Scientist: The target is an OB domain-containing protein, with this sequence: MASRHYRRVADRMSGAEFDAKVKARIEEWGGLLDTDAAGLLVLEAMGVDVAEWSPIAKLEENAEVSIRGEVVAVTPVREFTRQDGTKGRVVNVTVRDSTGACRVVLWDDDVELAAGGRLKVGGVLRCLDCFVRRTNFGLEVGRGKFGAVLPE

The starting minibinder is: SKLLEEQIDKFTKKFLKILKEKKDELLLDDDYVSNYKKHKEAFKIFLNENKKEYDEELSKAKNDEEMIKVLKKYFAKYLRKVVFLILVDKAKKQ

Every structure and binding outcome we discuss comes from computation rather than experiment.

Is the binder's Ala76→Met variant worth synthesizing if my goal is tighter binding?

Colleague: Probably not; predicted binding looks unchanged. Ala76, in helix 4, only grazes the target's Leu32, Leu33 and Asp34. The longer methionine rests against Leu32 and Asp34, but the closer contact brings no clear benefit. The starting design remains the template, our best design so far.

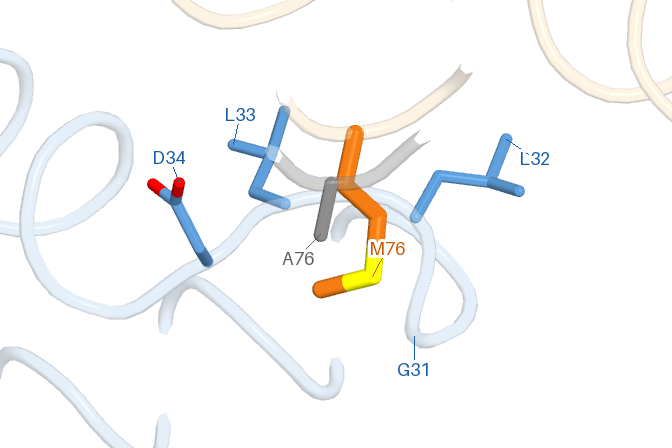
Ala76→Met near target Leu32, Leu33 and Asp34, with the old side chain gray, the new one orange and target residues blue. Each close-up shows one of several predicted models, with close polar atoms joined by dashes; the text goes by what most predictions agree on, which may be fewer bonds.

Scientist: How does Leu87→Gln affect the binder's recognition of the target?

Colleague: Recognition is predicted to suffer. Leu87, in helix 4, nestles among the target's Leu40, Leu41, Glu44 and Val50, while glutamine keeps only Leu41 and Glu44. A polar amide probably suits this largely hydrophobic patch poorly, so we keep leucine.

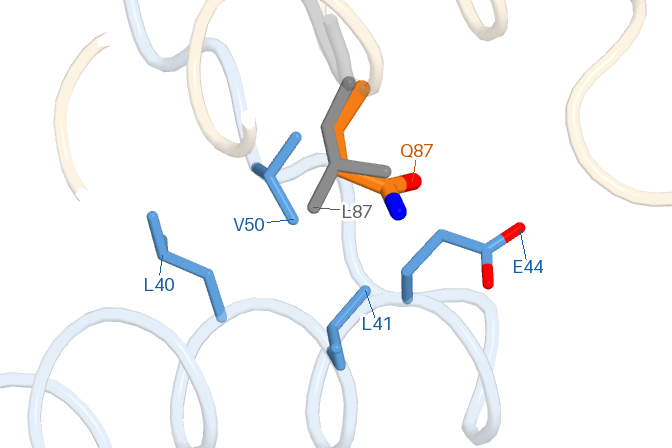
Leu87→Gln beside target Leu40, Leu41, Glu44 and Val50.

Scientist: Can Phe84→Trp be regarded as beneficial for engaging the target?

Colleague: No, it is predicted to be inconsequential. Phe84, in helix 4, lies against the target's Leu40, Val50, Ala51 and Leu128. Tryptophan covers much the same surface, trading Ala51 for Asp129, so the larger ring seems to add little. Phenylalanine stays.

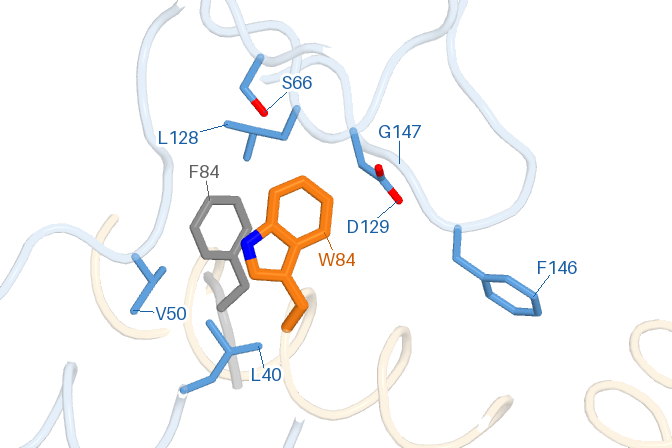
Phe84→Trp among target Leu40, Val50, Leu128 and Asp129.

Scientist: If we introduce Arg80→Lys, should we expect the binder to improve?

Colleague: No, expect no meaningful change. Arg80, in helix 4, forms salt bridges with the target's Asp34 and Asp36. Lysine keeps the positive charge and the Asp36 bridge, and leans on the target's Ala37 and Leu40, which may offset the lost pairing. The template is unchanged.

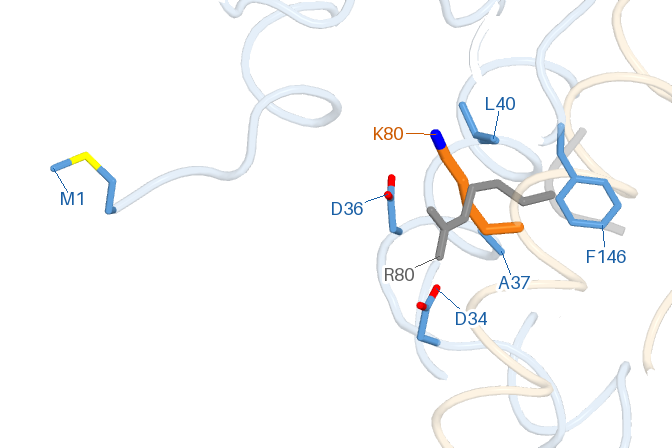
Arg80→Lys near target Asp34, Asp36, Ala37 and Leu40.

Scientist: I need a binder at least as good as the template. Does Phe84→Ile clear that bar?

Colleague: Yes, it is predicted to match the template, though it doesn't replace it. Of the ring's target partners, isoleucine retains only Leu40. The binder's Arg80 also loses its bridge to target Asp34 and sits near the target's similarly charged Arg4. The contacts don't explain why these losses are tolerated.

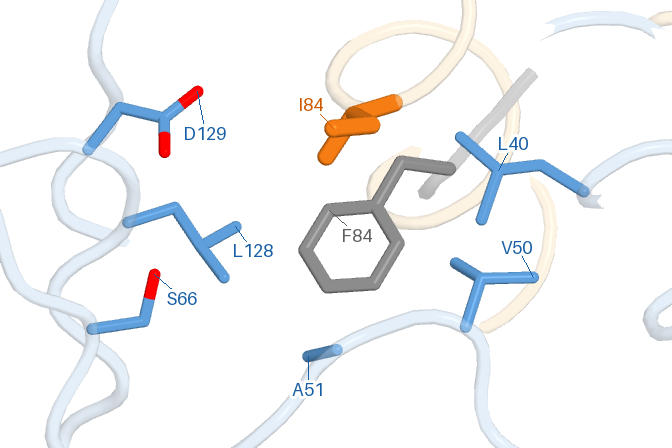
Phe84→Ile with target Leu40, Val50, Ala51 and Leu128.

Scientist: Would Ala42→Asp be worth making for tighter binding?

Colleague: Yes, likely worth it, as predicted binding improves. Neither residue at this helix 3 position makes a lasting target contact, so there is no direct explanation. Elsewhere, the binder's Arg80 now meets target Phe146, and its Leu85 meets target Ala148, which might reflect a small shift in how it sits. Asp42 joins the template.

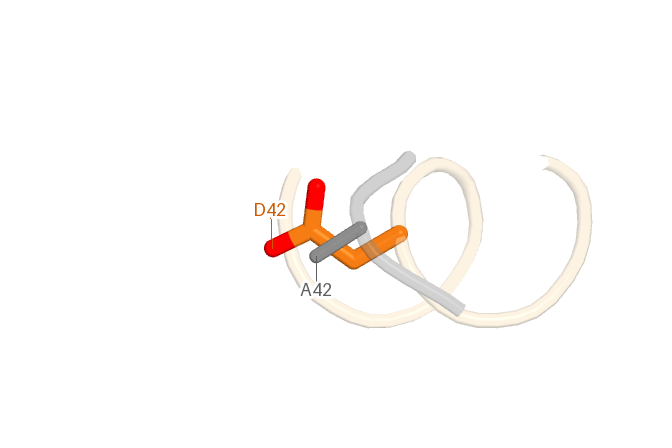
Ala42→Asp, with no target residue close enough to be drawn.

Scientist: Help me understand the effect of Phe46→Glu on recognition.

Colleague: Modelled recognition suffers. In this template, helix 3's Phe46 only brushes the target's Lys145 and Phe146, and glutamate just skims Phe146. The salt bridge from binder Glu53 to target Lys145 disappears, although so do like-charge approaches from binder Lys81 and Lys92 to target Arg143 and Arg126, respectively. A carboxylate may be a poor neighbour for the target's aromatic ring. We keep phenylalanine.

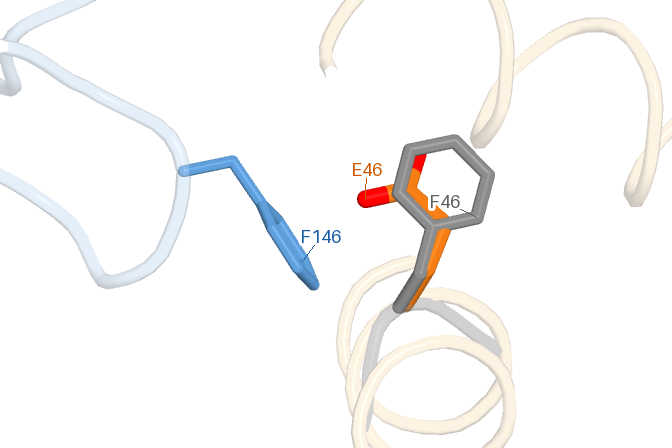
Phe46→Glu beside target Phe146, with the old binder laid onto the new pose.

Scientist: Is Ile18→Met + Phe75→Leu beneficial for engagement?

Colleague: No, the pair is computed to make little difference. In helix 1, methionine keeps isoleucine's contact with target Trp29 and adds Gly30. In helix 4, leucine hardly reaches target Leu32, where phenylalanine rests. The binder's Val83 gains target Leu33, while its Arg80 loses target Phe146. The mutations could each be neutral or could cancel out, and neither is carried forward.

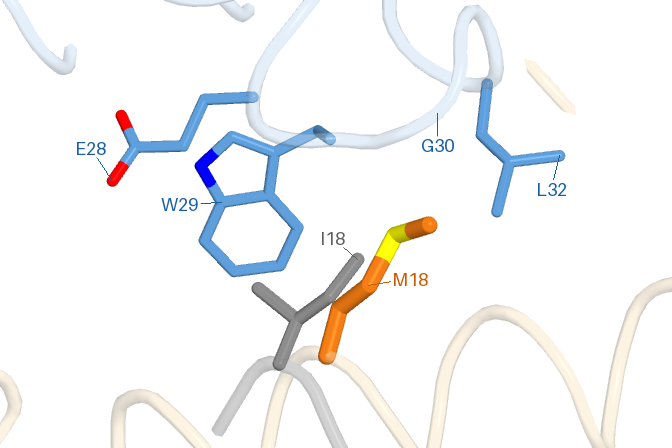
Ile18→Met near target Glu28, Trp29, Gly30 and Leu32.

Scientist: Should we expect an improvement from Arg80→Val?

Colleague: Yes, improvement is expected. Valine gives up arginine's bridges to the target's Asp34 and Asp36 and its contact with Phe146, but still fits against Asp36 and Ala37. Meanwhile, target Lys145 switches its salt bridge from binder Glu53 to Asp42 and gains contact with binder Ile45, though it also nears the binder's positive Lys38. Binder Lys81 no longer approaches target Arg143, and binder Leu85 loses target Ala148.

Since lysine here makes no difference, my inference is that a compact side chain lets the binder settle better than a long, charged one. Val80 enters the template.

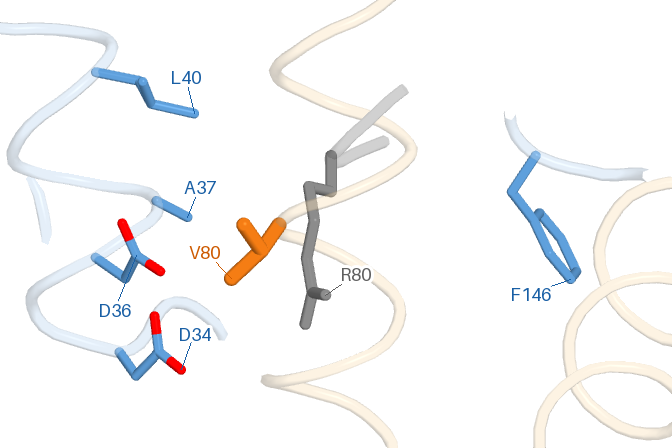
Arg80→Val with target Asp34, Asp36, Ala37 and Phe146.

Scientist: Does Leu85→Ser give a binder at least as good as this template?

Colleague: No, it is predicted to fall short. Leu85, in helix 4, lies over the target's loop residue Gly147, whereas serine scarcely reaches neighbouring Phe146. The small polar side chain probably leaves that loop less well covered, despite a new contact between binder Val83 and target Leu40. Leucine stays.

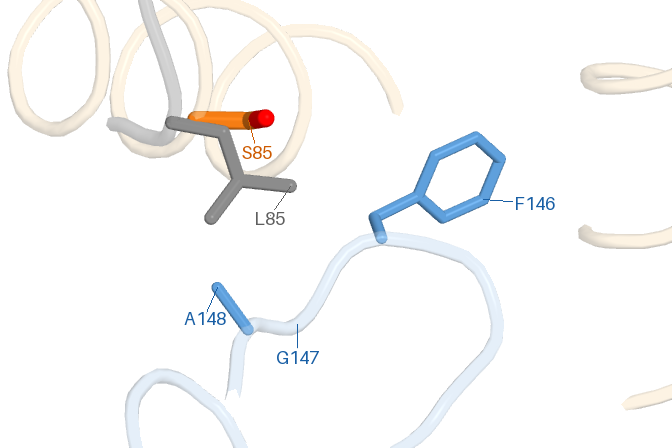
Leu85→Ser beside target Phe146, Gly147 and Ala148.

Scientist: If I want tighter binding, is Val88→Leu worth synthesizing?

Colleague: No, it is expected to bind worse. Val88, in helix 4, sits against Leu128 on a target strand, which leucine only grazes despite being larger. The binder's Ile45 and Glu49 also lose contact with target Phe146. Both side chains are hydrophobic, so shape is the likely problem, and we keep valine.

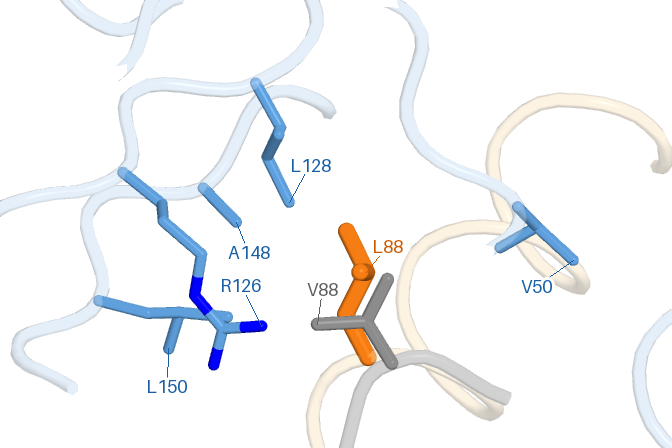
Val88→Leu near target Val50, Arg126, Leu128 and Leu150.

Scientist: I wonder what Phe46→Asp does to recognition of the target.

Colleague: Predicted recognition declines. In the current template, the binder's Phe46 rests against target Phe146. Aspartate makes only glancing contact, and binder Ile45 and Glu49 lose that ring too. Among other shifts, binder Lys92 comes near the target's positive Arg126. With both acidic replacements faring worse, this spot appears to prefer a nonpolar ring to a negative charge. Phe46 stays.

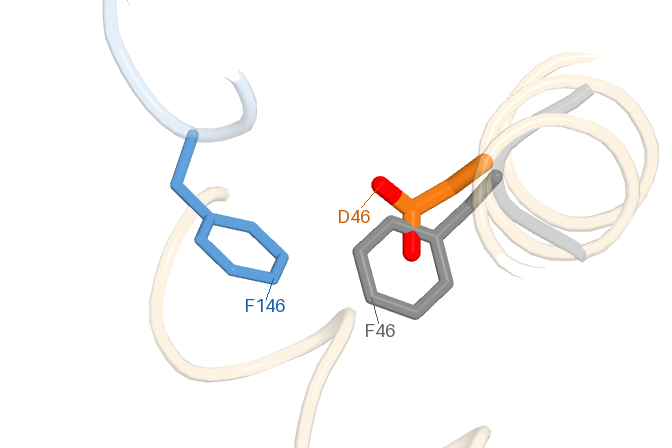
Phe46→Asp beside target Phe146, with the old binder laid onto the new pose.

Scientist: Can we count Glu49→Asp as beneficial?

Colleague: No, it looks inconsequential in the predictions. Shortening this helix 3 side chain keeps its charge but loosens its contact with target Phe146, which suggests that this contact contributes little. The template keeps glutamate.

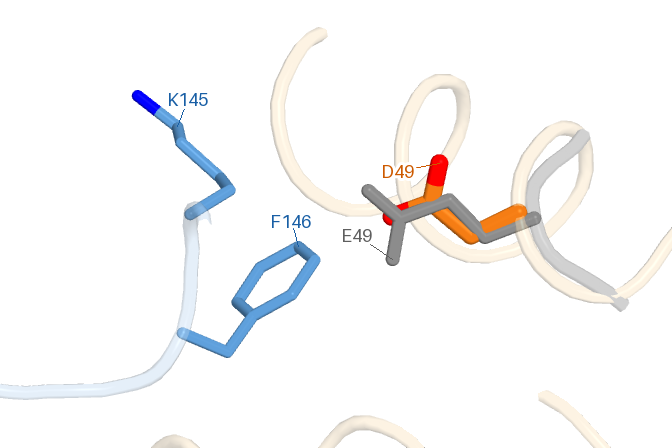
Glu49→Asp near target Lys145 and Phe146.

Scientist: If we introduce Lys77→Tyr, should the binder improve?

Colleague: No, expect about the same binding. Lys77, in helix 4, just skims target Asp34. Tyrosine hydrogen-bonds to the target's Asp36 and lies against it, Ala37 and Leu40. Other contacts reshuffle: for example, binder Phe11 replaces Phe15 against target Leu32, while binder Leu26 loses target Trp29 and binder Ala76 loses target Asp34. Gains and losses may balance, and lysine stays.

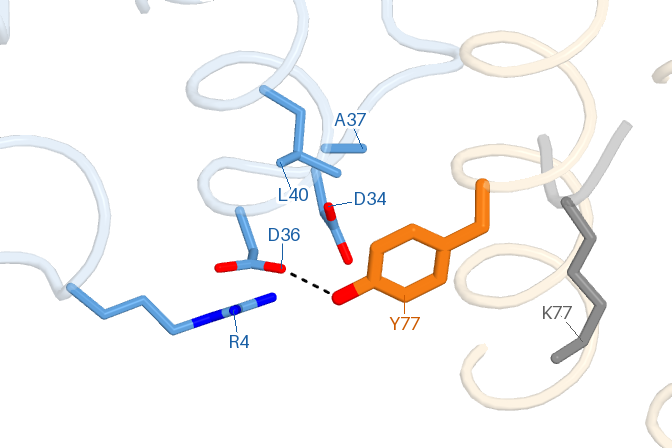
Lys77→Tyr with target Asp34, Asp36, Ala37 and Leu40.

Scientist: I need to at least match the template. Does Ile45→Tyr + Lys92→Glu manage that?

Colleague: Yes, and it is predicted to surpass it. In helix 3, tyrosine contacts the target's Lys145 and Phe146, as isoleucine does. Near the end of helix 4, Lys92 sits close to the target's positive Arg118, whereas glutamate forms a salt bridge with target Arg126 and touches Leu150. Elsewhere, binder Val83 gains target Leu40, while binder Glu49 and Val88 lose target Phe146 and Leu128, respectively.

Replacing repulsion with attraction is a plausible cause, but this round alone cannot separate the mutations. Both go into the template.

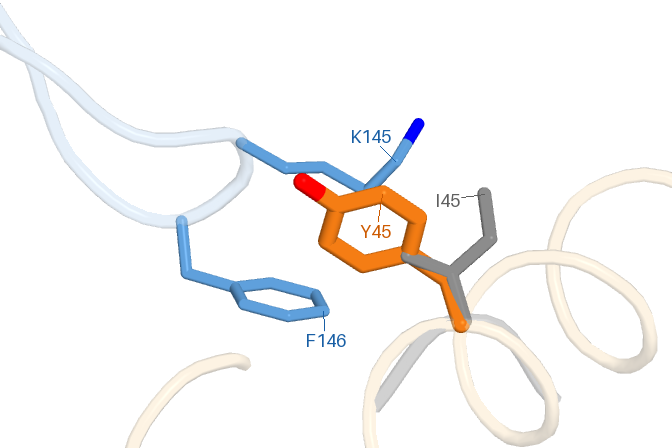
Ile45→Tyr beside target Lys145 and Phe146.

Scientist: Is Tyr45→His worth synthesizing for higher affinity?

Colleague: Probably not; computed binding looks unchanged. Histidine's smaller ring meets the same target residues, Lys145 and Phe146, so tyrosine's size and hydroxyl seem dispensable. The template retains Tyr45.

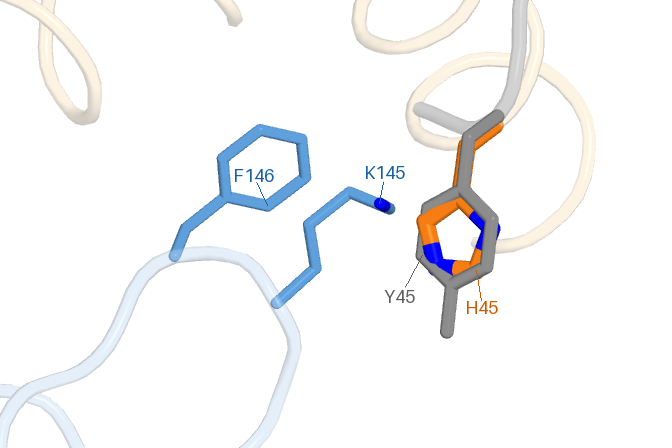
Tyr45→His beside target Lys145 and Phe146.

Scientist: How does Tyr45→His + Glu92→Lys affect recognition?

Colleague: It is predicted to suffer. Histidine again preserves the contacts with target Lys145 and Phe146. Lysine, however, loses the target's Arg126 and Leu150 and sits near its like-charged Arg118. Because histidine alone makes little difference, the charge reversal is the likely cause. Neither mutation is kept.

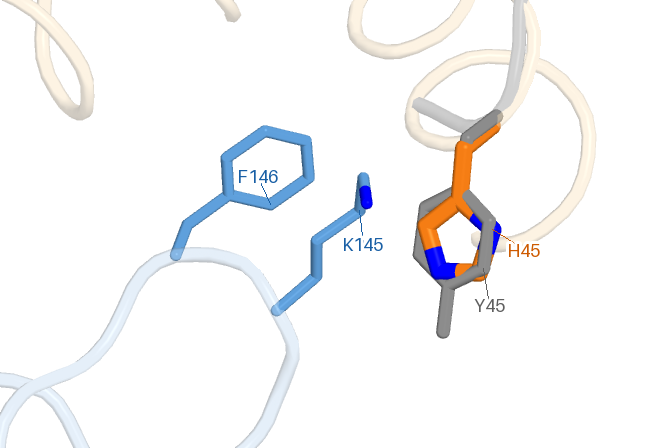
Tyr45→His, from the paired mutations, near target Lys145 and Phe146.

Scientist: Can Glu92→Leu be regarded as beneficial for engagement?

Colleague: No, it is predicted to be detrimental. Leucine still touches the target's Arg126 and Leu150 but cannot form a salt bridge. Binder Val88 regains target Leu128, while binder Leu85 loses target Gly147. Together with the lysine result, this suggests that negative charge matters here beyond simple contact. Glu92 stays.

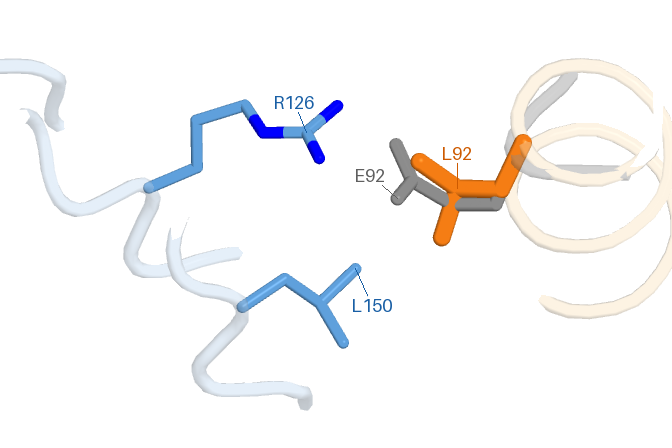
Glu92→Leu beside target Arg126 and Leu150.

Scientist: Which design comes out best overall?

Colleague: The one carrying Ala42→Asp + Ile45→Tyr + Arg80→Val + Lys92→Glu. It is predicted to bind far better than the start, and its interface is modelled with confidence.

Its sequence is: SKLLEEQIDKFTKKFLKILKEKKDELLLDDDYVSNYKKHKEDFKYFLNENKKEYDEELSKAKNDEEMIKVLKKYFAKYLVKVVFLILVDKAEKQ

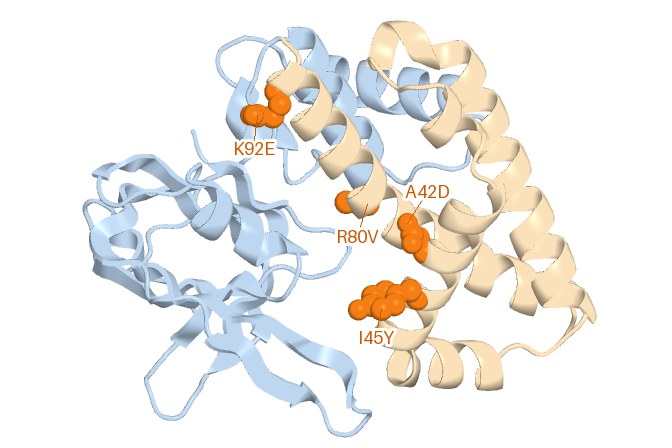
The whole final complex, with the target pale blue, the binder pale orange and side chains that differ from the start as orange spheres.

Scientist: What does this target want from a binder?

Colleague: The predictions favor a hydrophobic face bordered by complementary charges. The binder's Phe15, Ile18, Leu19 and Leu26 gather around target Trp29, and its Phe75 and Leu79 cover target Leu32. Its Val83, Phe84 and Leu87 occupy the patch around target Leu40, while its Tyr45, Phe46, Tyr78 and Leu85 surround target Phe146. Several of these positions are never varied, so their importance is inferred from the structure.

For charge, they favor glutamate at binder position 92, facing target Arg126, and aspartate at 42, which ends up paired with target Lys145. The binder's Lys22, Lys81 and Lys90 also meet acidic target residues. At binder position 80, though, compact valine is preferred to a salt-bridging arginine.

On the binder, the predictions argue against acidic residues at 46, serine at 85, glutamine at 87, leucine in place of valine at 88, and lysine or leucine at 92. Position 84 accepts several hydrophobic shapes and 45 takes tyrosine or histidine, while extra bulk at 76 or 77 adds contacts without a predicted gain.